The target is a PD-(D/E)XK nuclease domain-containing protein from Negativicutes, possibly just one of its domains.

Target sequence: MSRLETMFDELLSGKGQAFSELLGGYLRNLVSVYDTAHKESFYHGFVLGMTALFASDYIIESNRESGYGRFDLAIIPKDVEKAGVIMEFKVADSEADMTDKAKEALQQIEEREYVTEFRRRGIQTVWKYGIAFCGKKVEVVRGQY

Starting antibody Fv, numbered sequentially along each chain (H: marks heavy, L: marks light, and target residues have no prefix): VH: QVQLVQSGAEVKKPGESVKVSCKASGYTSTRMIIHWVRQAPGQGLEWMGWITIANGLAQYNEKFKGRVTITADKSTSTAYMELSSLRSEDTAVYYCARLLRREAYWGQGTTVTVSS VL: DIQMTQSPSSLSASVGDRVTITCKASQNISDRLAWYQQKPGKAPKLLISSASTLQSGVPSRFSGSGSGTDFTLTISSLQPEDFATYFCQQRYEVPFTFGQGTKVEIK

Structure prediction before any mutation:
């Protein structure tokens, strides 16, 4: 199984820490020539691009594909027996802020009604992830589903 | 691979309730979902609702909400559909099914006849 | 709820005929459509998933096409075992509604 397939399997299994470690590895390996902080849209596009490999079995939705700025990413299975995923991305100004930013991102998921859309489509298991980036570092906080 | 075996035929009077069982055998999973679908004589198929066996979480077609209750016993991999306040138009074959993206498994059907 | 309207409700055909059955959704359902075959006294049998994906063991004379609101099931050369009722089902959102069925009869 490729490292990318493993990362996606971790995400779909609710293993947020394992996902964050693998995603961090990709950032270090694929973005190593750039040592500057990036906007949320960069990280969103990076993660969205990686999920495209699995689009045959999932519907990948971004809240603002047109006029693209930020941040919600939904992975909606075509098989109702598979888990869905909701992600919210934040950029932290420093490593010390990463946990608070991840929690803030998760709180936004909880305050929105995205889970209702999954349930309307018949998806019974949904993992919620607040994800903070700082440079090439990734921190993930998983919510209850 | 998966076999769904339903309880036997039922004859009921208007106003009564019926409870149909559906036992899954063969391959099962922690996220297995059982659908309930009915078909009146000479008519099409009507989706009634479904349940996740492992956690008992059910969703219903609003047409039947208030009269239908879907439950499960995960220790026996069995789903149940109970329809109350029966009317003659509830006469139908009731199917359970596991409907995957690329596979479908159907129970043999349970005939429920509602007559006065 | 998403309404699924099949056409025709019935048709008469001879062995060897090309048969086309349509299914129209009341709103966009992407490719989230299944086709079933049902013979009298039997449970439905899945033929096609995701609008066009042929189920394993289903003869290649069956094909499905469409996306969005308009879907088609085609039997390229009708065989004796194909005389049955055919249903579409949307799997886009709850309740997962069916079309009313198309009965294919011997001419």
């Amino acid at each position: 199984m490729s490292r990318l397939e493993t990362m996606f399997d971790e995400l779909l299994s609710g293993k947020g820490q394992a996902f964050s470690e693998l995603l961090g590895g990709y950032l270090r390996n694929l973005v190593s020539v750039y040592d500057t902080a990036h906007k949320e849209s960069f990280y969103h596009g990076f993660v969205l691009g990686m999920t495209a490999l699995f689009a045959s079995d999932y519907i990948i939705e971004s809240n603002r594909e047109s006029g693209y700025g930020r941040f919600d990413l939904a992975i909606i299975p075509k098989d109702v027996e598979k888990a869905g995923v909701i992600m919210e991305f934040k950029v932290a100004d420093s490593e010390a802020d990463m946990t608070d930013k991840a929690k803030e991102a998760l709180q936004q998921i909880e305050e929105r009604e995205y889970v209702t859309e999954f349930r309307r489509r018949g998806i019974q298991t949904v993992w919620k992830y607040g994800i903070a980036f700082c440079g090439k570092k990734v921190e993930v906080v998983r919510g209850q589903y | 691979q998966v076999q769904l075996v339903q309880s036997g035929a039922e004859v009921k009077k208007p106003g009564e309730s019926v409870k149909v069982s559906c036992k899954a055998s063969g391959y099962t999973s922690t996220r297995m979902i059982i659908h309930w679908v009915r078909q009146a004589p000479g008519q099409g198929l009507e989706w009634m609702g479904w349940i996740t066996i492992a956690n008992g979480l059910a969703q219903y077609n609003e047409k039947f909400k208030g009269r239908v209750t879907i439950t499960a016993d995960k220790s026996t991999s069995t789903a149940y559909m109970e329809l109350s306040s029966l009317r003659s138009e509830d006469t139908a074959v009731y199917y359970c099914a596991r409907l995957l993206r690329r596979e479908a498994y159907w129970g043999q059907g349970t005939t429920v006849t509602v007559s006065s | 709820d998403i309404q699924m309207t099949q056409s025709p409700s019935s048709l008469s055909a001879s062995v060897g005929d090309r048969v086309t059955i349509t299914c129209k959704a009341s709103q966009n359902i992407s490719d989230r459509l299944a086709w079933y075959q049902q013979k009298p006294g039997k449970a439905p049998k899945l033929l096609i998933s995701s609008a066009s994906t042929l189920q394993s063991g289903v003869p290649s004379r069956f094909s499905g096409s469409g996306s969005g609101t308009d879907f088609t099931l085609t039997i390229s050369s009708l065989q004796p075992e194909d005389f049955a009722t055919y249903f579409c089902q949307q799997r886009y959102e709850v309740p997962f509604t069916f079309g009313q069925g198309t009965k294919v009869e011997i001419k």

All structures and outcomes here are computed predictions that no experiment has checked.

## Step 1: L:V94D

As a result of L:V94D, predicted affinity falls sharply from that of the starting design, our reference. L:V94, in CDR-L3, makes a backbone-to-backbone hydrogen bond with R120, on a target helix. The aspartate variant cannot be placed reliably on the target, so its contacts are unknown.

Aspartate keeps the backbone groups that form this bond, which points to the side chain as the problem. It may disturb the loop's shape or bring a charge where water cannot easily reach it. The mutation is dropped.

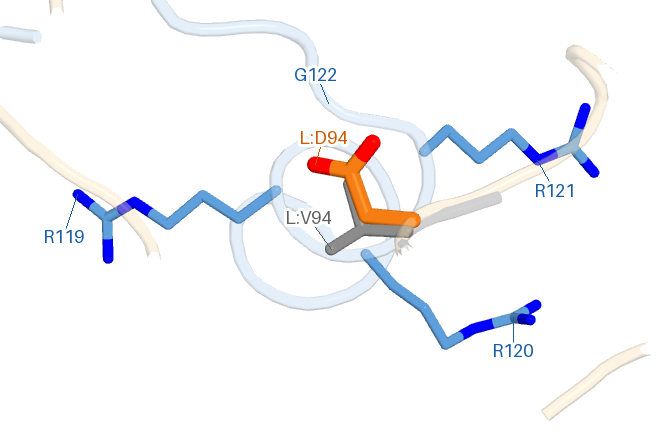
L:V94D is laid onto the reference pose beside R119, R120, R121 and G122, with the old side chain gray, the new one orange and target residues blue. These views use one predicted model apiece and draw its polar contacts as dashes; the text goes by what most predictions agree on, which may be fewer bonds.

## Step 2: H:M32I

H:M32I — predicted call: much worse. H:M32, in CDR-H1, only grazes the target loop residue E81, and with isoleucine the model finds no dependable binding mode.

So faint a contact does not explain the loss. Both neighbors, H:R31 and H:I33, hydrogen bond to E81, so a plausible inference is that methionine supports the loop that presents them, and a stiffer, branched side chain fits less well. Methionine stays.

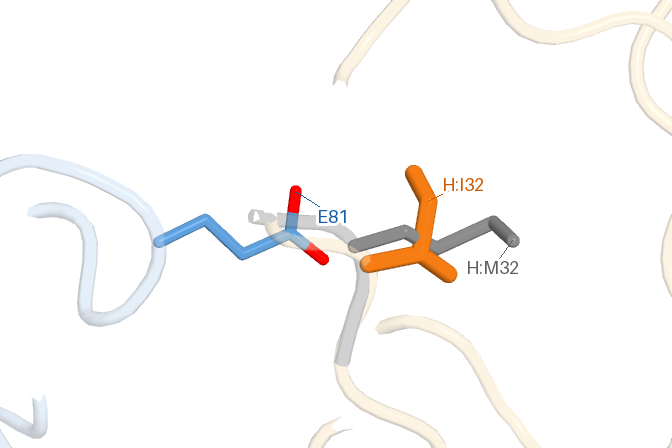
H:M32I is shown next to target E81.

## Step 3: L:E93P

Relative to the reference, L:E93P is predicted to make the Fv a far poorer binder. L:E93, in CDR-L3, lies against R120 and forms a salt bridge with it. No trustworthy complex emerges for the proline variant.

Proline has little reach toward the helix, and it restricts the backbone immediately before the hydrogen bond made by L:V94. Either could be responsible, so this result does not show that the negative charge is needed. The reference is unchanged.

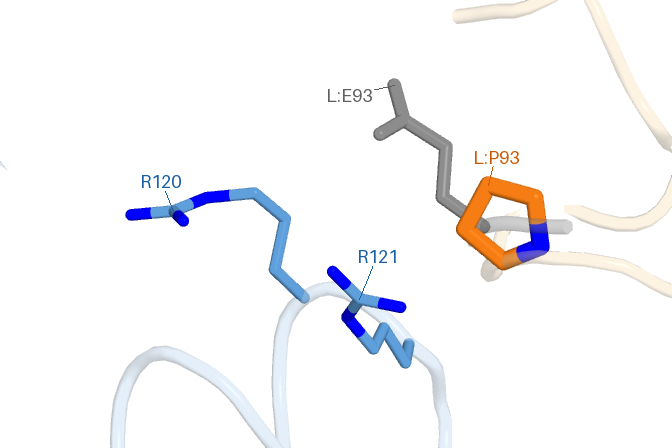
L:E93P is shown with target R120 and R121.

## Step 4: H:R98Y

With H:R98Y, computed affinity drops steeply. H:R98, at the base of CDR-H3, forms a salt bridge with E81, while the tyrosine variant has no well-defined position on the target.

E81 is surrounded by H:R31, H:I33 and H:L100, and an enclosed carboxylate generally benefits from a positive partner. Tyrosine probably fails to supply that compensation, and its ring may also fit badly at the foot of the loop. Arginine is retained.

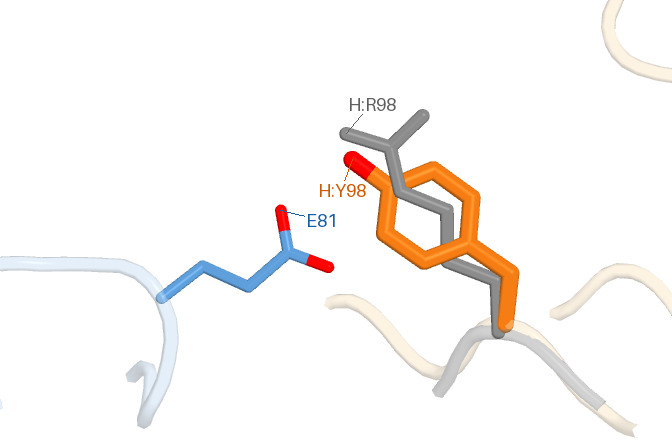
H:R98Y is overlaid on the reference pose near target E81.

## Step 5: L:F96V

L:F96V — modelled call: worse. L:F96, in CDR-L3, makes light contact with V80, R121 and G122. After the change to valine, the docking is too uncertain to read contacts from.

The ring sits where the target's V80 loop meets the end of its helix. A smaller side chain could leave a gap there or weaken the packing between the two antibody domains, though neither effect is demonstrated. Phenylalanine is kept.

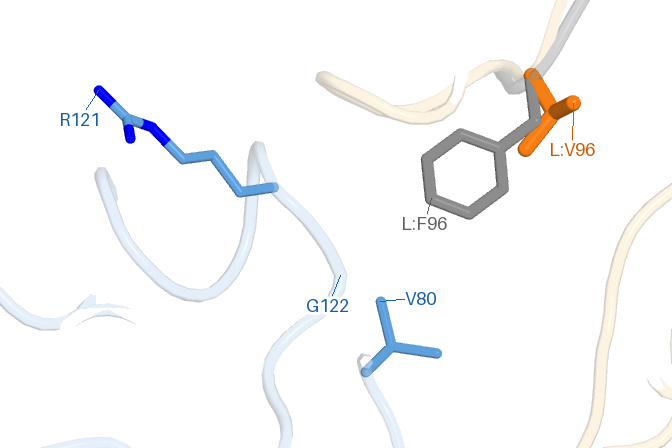
L:F96V is shown with target V80, R121 and G122.

## Step 6: H:R31H

Against the reference, H:R31H is expected to give a poorer binder. H:R31, in CDR-H1, rests on E81 and hydrogen bonds to its backbone. Histidine only brushes E81 and T125. Elsewhere, H:W50 gains packing on Q124, but H:R101 no longer packs against D57 and L:Y92 loses its hydrogen bond to R121.

Histidine is shorter and mostly neutral, so it likely cannot match arginine's hold on this acidic loop. The distant changes suggest that the whole Fv shifts a little. The mutation is not carried forward.

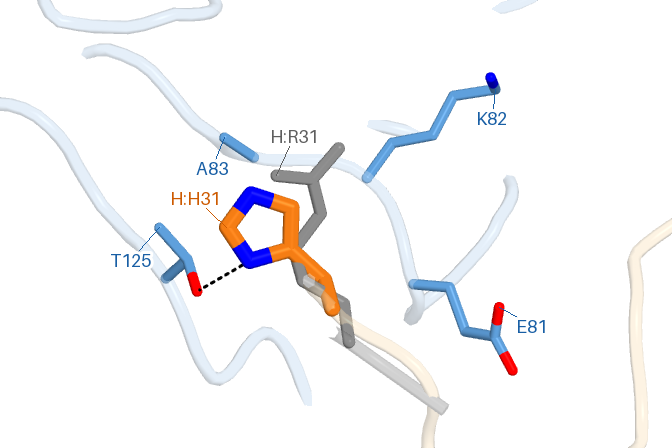
H:R31H is shown with target E81, K82, A83 and T125.

## Step 7: H:L57V

After H:L57V, predicted affinity holds about level. This CDR-H2 position just reaches Q124 with either leucine or valine. Across the interface, H:R101 loses its packing on target D57 without an evident penalty.

The position appears peripheral enough to accept a smaller hydrophobic side chain. With nothing gained, the reference keeps leucine.

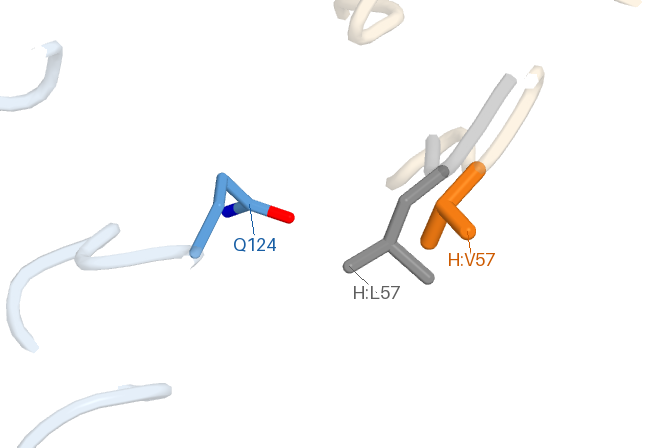
H:L57V is shown beside target Q124.

## Step 8: H:M32F

H:M32F — computed call: worse. Phenylalanine makes the same marginal contact with E81 as methionine, so the contacts do not account for the decline.

The loss is smaller than with isoleucine, but a branched and an aromatic replacement have now both done worse. That fits the inference that CDR-H1 depends on methionine's flexible shape, beyond its hydrophobicity. H:M32 remains.

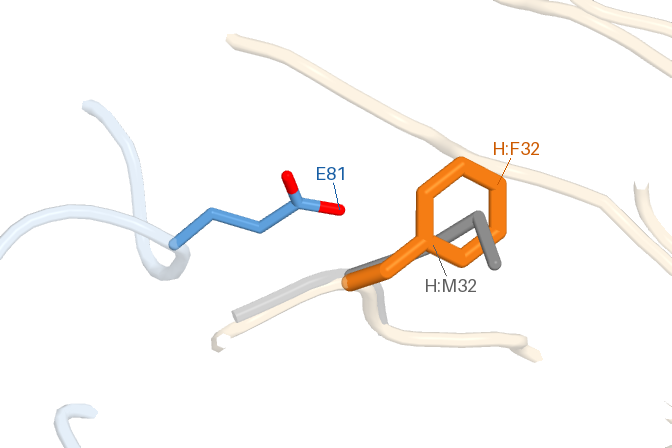
H:M32F is shown next to target E81.

## Step 9: H:R101P

Compared with the reference, H:R101P yields a roughly equivalent binder in the model. H:R101, in CDR-H3, forms a salt bridge with D57, hydrogen bonds to the S56 backbone and packs against D57, K78 and D79. It also brings its positive charge close to that of K78. Proline keeps only the packing on D79.

Giving up so much at no apparent cost suggests that arginine's attractions are largely offset, perhaps by repulsion from K78 and the cost of fixing a long side chain in place. H:R102 also offers D57 a salt bridge of its own. The reference stays as it is.

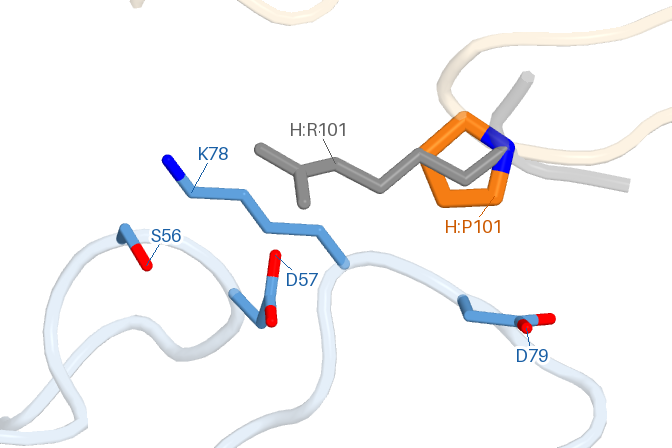
H:R101P is shown with target S56, D57, K78 and D79.

## Step 10: H:R101K

As a result of H:R101K, modelled affinity decreases greatly. Where arginine spans S56, D57, K78 and D79, lysine leaves the complex without a credible arrangement.

Lysine may keep the repulsion from K78 while losing the flat, multiply hydrogen-bonding guanidinium group that compensates for it. That reading agrees with neutral proline being tolerated, although there is no reliable structure to check it against. The mutation is discarded.

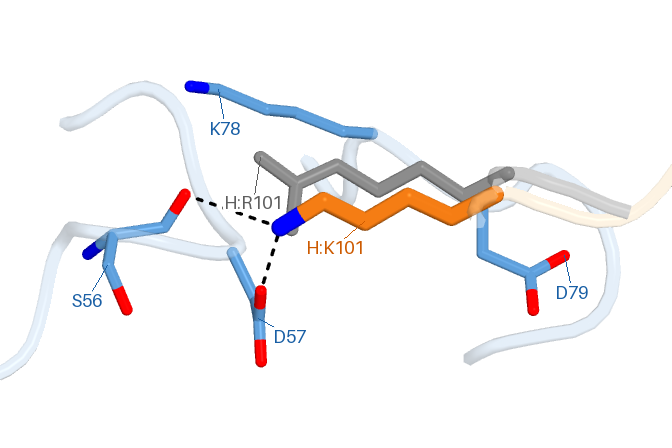
H:R101K is shown with target S56, D57, K78 and D79.

## Step 11: H:I33L

H:I33L — predicted call: worse. H:I33, in CDR-H1, packs against V80 and E81 and hydrogen bonds to E81 through its backbone. The leucine variant's placement is uncertain.

The two side chains are equal in size and differ in where they branch. Isoleucine's shape probably suits both the V80 surface and the backbone conformation that reaches E81. It is retained.

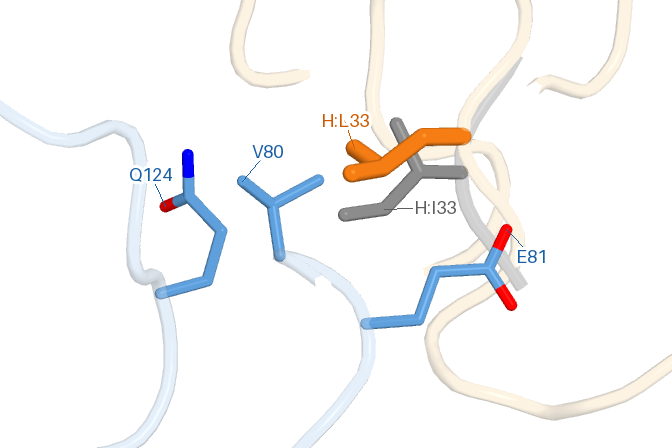
H:I33L is shown with target V80, E81 and Q124.

## Step 12: H:R101Y

Relative to the reference, H:R101Y is predicted to make the Fv a better binder. Tyrosine gives up arginine's salt bridge with D57 and its hydrogen bond to S56. It still packs against D57 and K78, and its backbone now hydrogen bonds to D79. Next door, H:L100 gains packing on D79.

A neutral ring can lie along the aliphatic part of K78 without repelling its charge. Taken with proline and lysine, this suggests that the site rewards broad packing and is a mixed environment for a cation. The H:R101Y design becomes the reference.

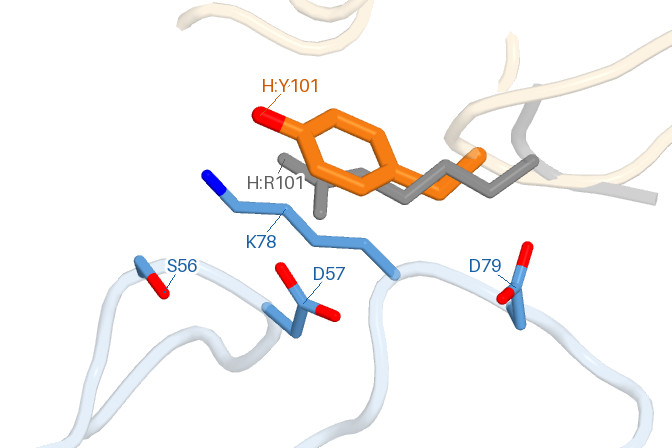
H:R101Y is shown with target S56, D57, K78 and D79.

## Step 13: L:E93Y

With L:E93Y added, predicted affinity increases. Glutamate engages only R120, through packing and a salt bridge. Tyrosine packs against E117, R120 and R121, and hydrogen bonds to E117.

These three residues share one face of the helix. An aromatic ring can rest on their long side chains while its hydroxyl donates to the acid, which apparently outweighs the lost salt bridge. Proline offers neither that reach nor the same backbone freedom. The reference now carries both H:R101Y and L:E93Y.

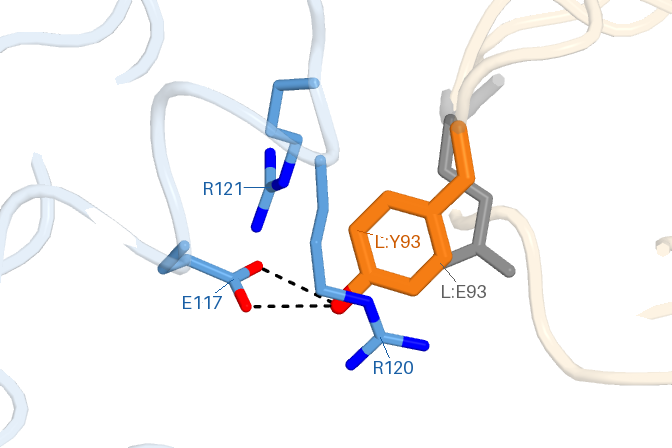
L:E93Y is shown with target E117, R120 and R121.

## Step 14: L:Y92F

L:Y92F — modelled call: no clear difference. L:Y92, in CDR-L3, packs against R121 and hydrogen bonds to it. Phenylalanine preserves the packing and loses the bond, while H:R31 picks up packing and a hydrogen bond with T125.

The ring seems to matter more than the hydroxyl, though the new T125 contacts could be masking a small loss. The reference keeps tyrosine.

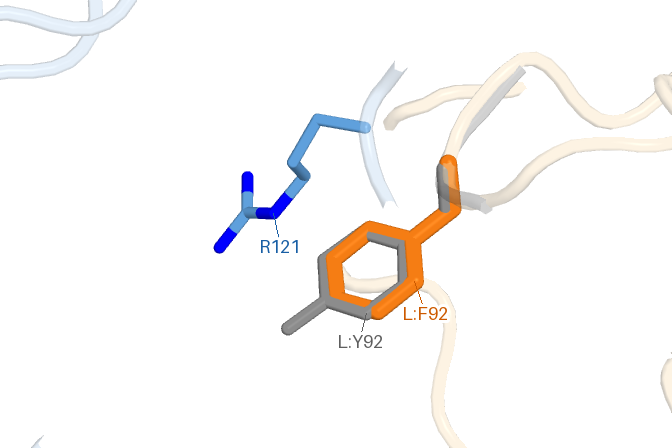
L:Y92F is shown beside target R121.

## Step 15: L:V94D

Relative to the current reference, L:V94D is expected to make the Fv a much poorer binder. Valine still forms its backbone hydrogen bond with R120, and the aspartate variant again has no reliable placement.

The two added tyrosines do not rescue this mutation. Seeing the loss in both backgrounds strengthens the inference that aspartate is locally unsuitable, despite the arginines nearby. Valine stays.

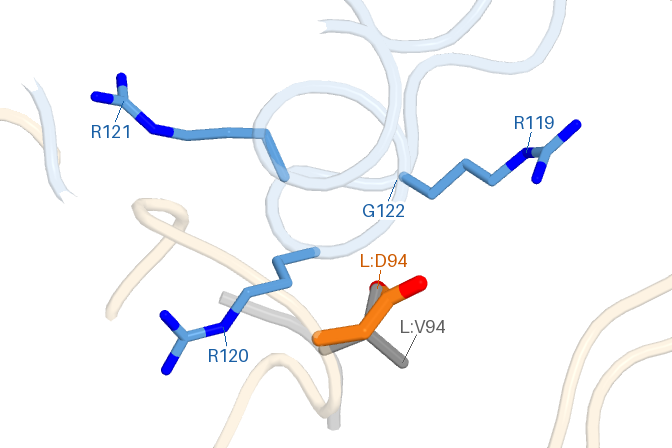
L:V94D is overlaid on the reference pose beside target R119, R120, R121 and G122.

## The final design

The best design carries H:R101Y and L:E93Y. It is predicted to bind far better than the starting Fv, and its interface is modelled with confidence.

Final sequences: VH: QVQLVQSGAEVKKPGESVKVSCKASGYTSTRMIIHWVRQAPGQGLEWMGWITIANGLAQYNEKFKGRVTITADKSTSTAYMELSSLRSEDTAVYYCARLLYREAYWGQGTTVTVSS VL: DIQMTQSPSSLSASVGDRVTITCKASQNISDRLAWYQQKPGKAPKLLISSASTLQSGVPSRFSGSGSGTDFTLTISSLQPEDFATYFCQQRYYVPFTFGQGTKVEIK

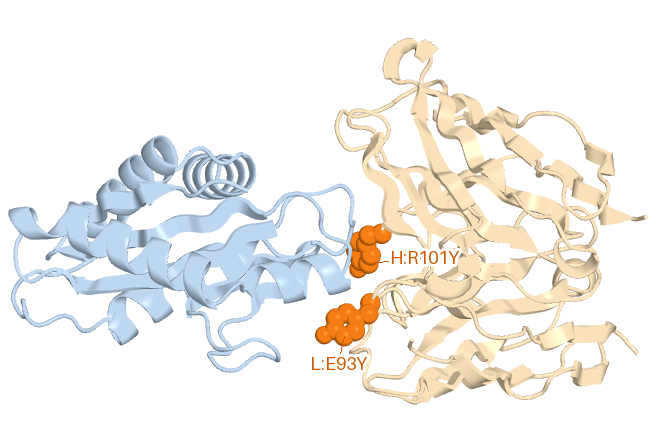
The final complex is shown with the target pale blue, the binder pale orange and the side chains that differ from the start as orange spheres.

## What this target wants

The predictions favor a close grip on the target's K78 to E81 loop. E81 is best served by arginines at H:R98 and H:R31, with H:I33 and H:L100 packing around it. V80 takes hydrophobic cover from H:I33, H:W50 and L:F96. The final model also has L:R32 bonded to the K78 backbone, H:R102 paired with D57 and H:T52 bonded to Q124, although these positions and H:W50 and H:L100 are untested by mutation.

On the two mixed-charge patches, the predictions favor tyrosine over a charged side chain: H:Y101 against D57 and K78, and L:Y93 across E117, R120 and R121. Beside the latter, they support either tyrosine or phenylalanine at L:92, and valine at L:94, whose backbone bonds to R120. H:57 accepts leucine or valine.

They argue against aspartate at L:94, proline at L:93, lysine at H:101, and replacing the arginines around E81 with the neutral rings tried here. They also disfavor the seemingly mild hydrophobic swaps at H:M32, H:I33 and L:F96, where exact shape appears to matter even when contact with the target is light.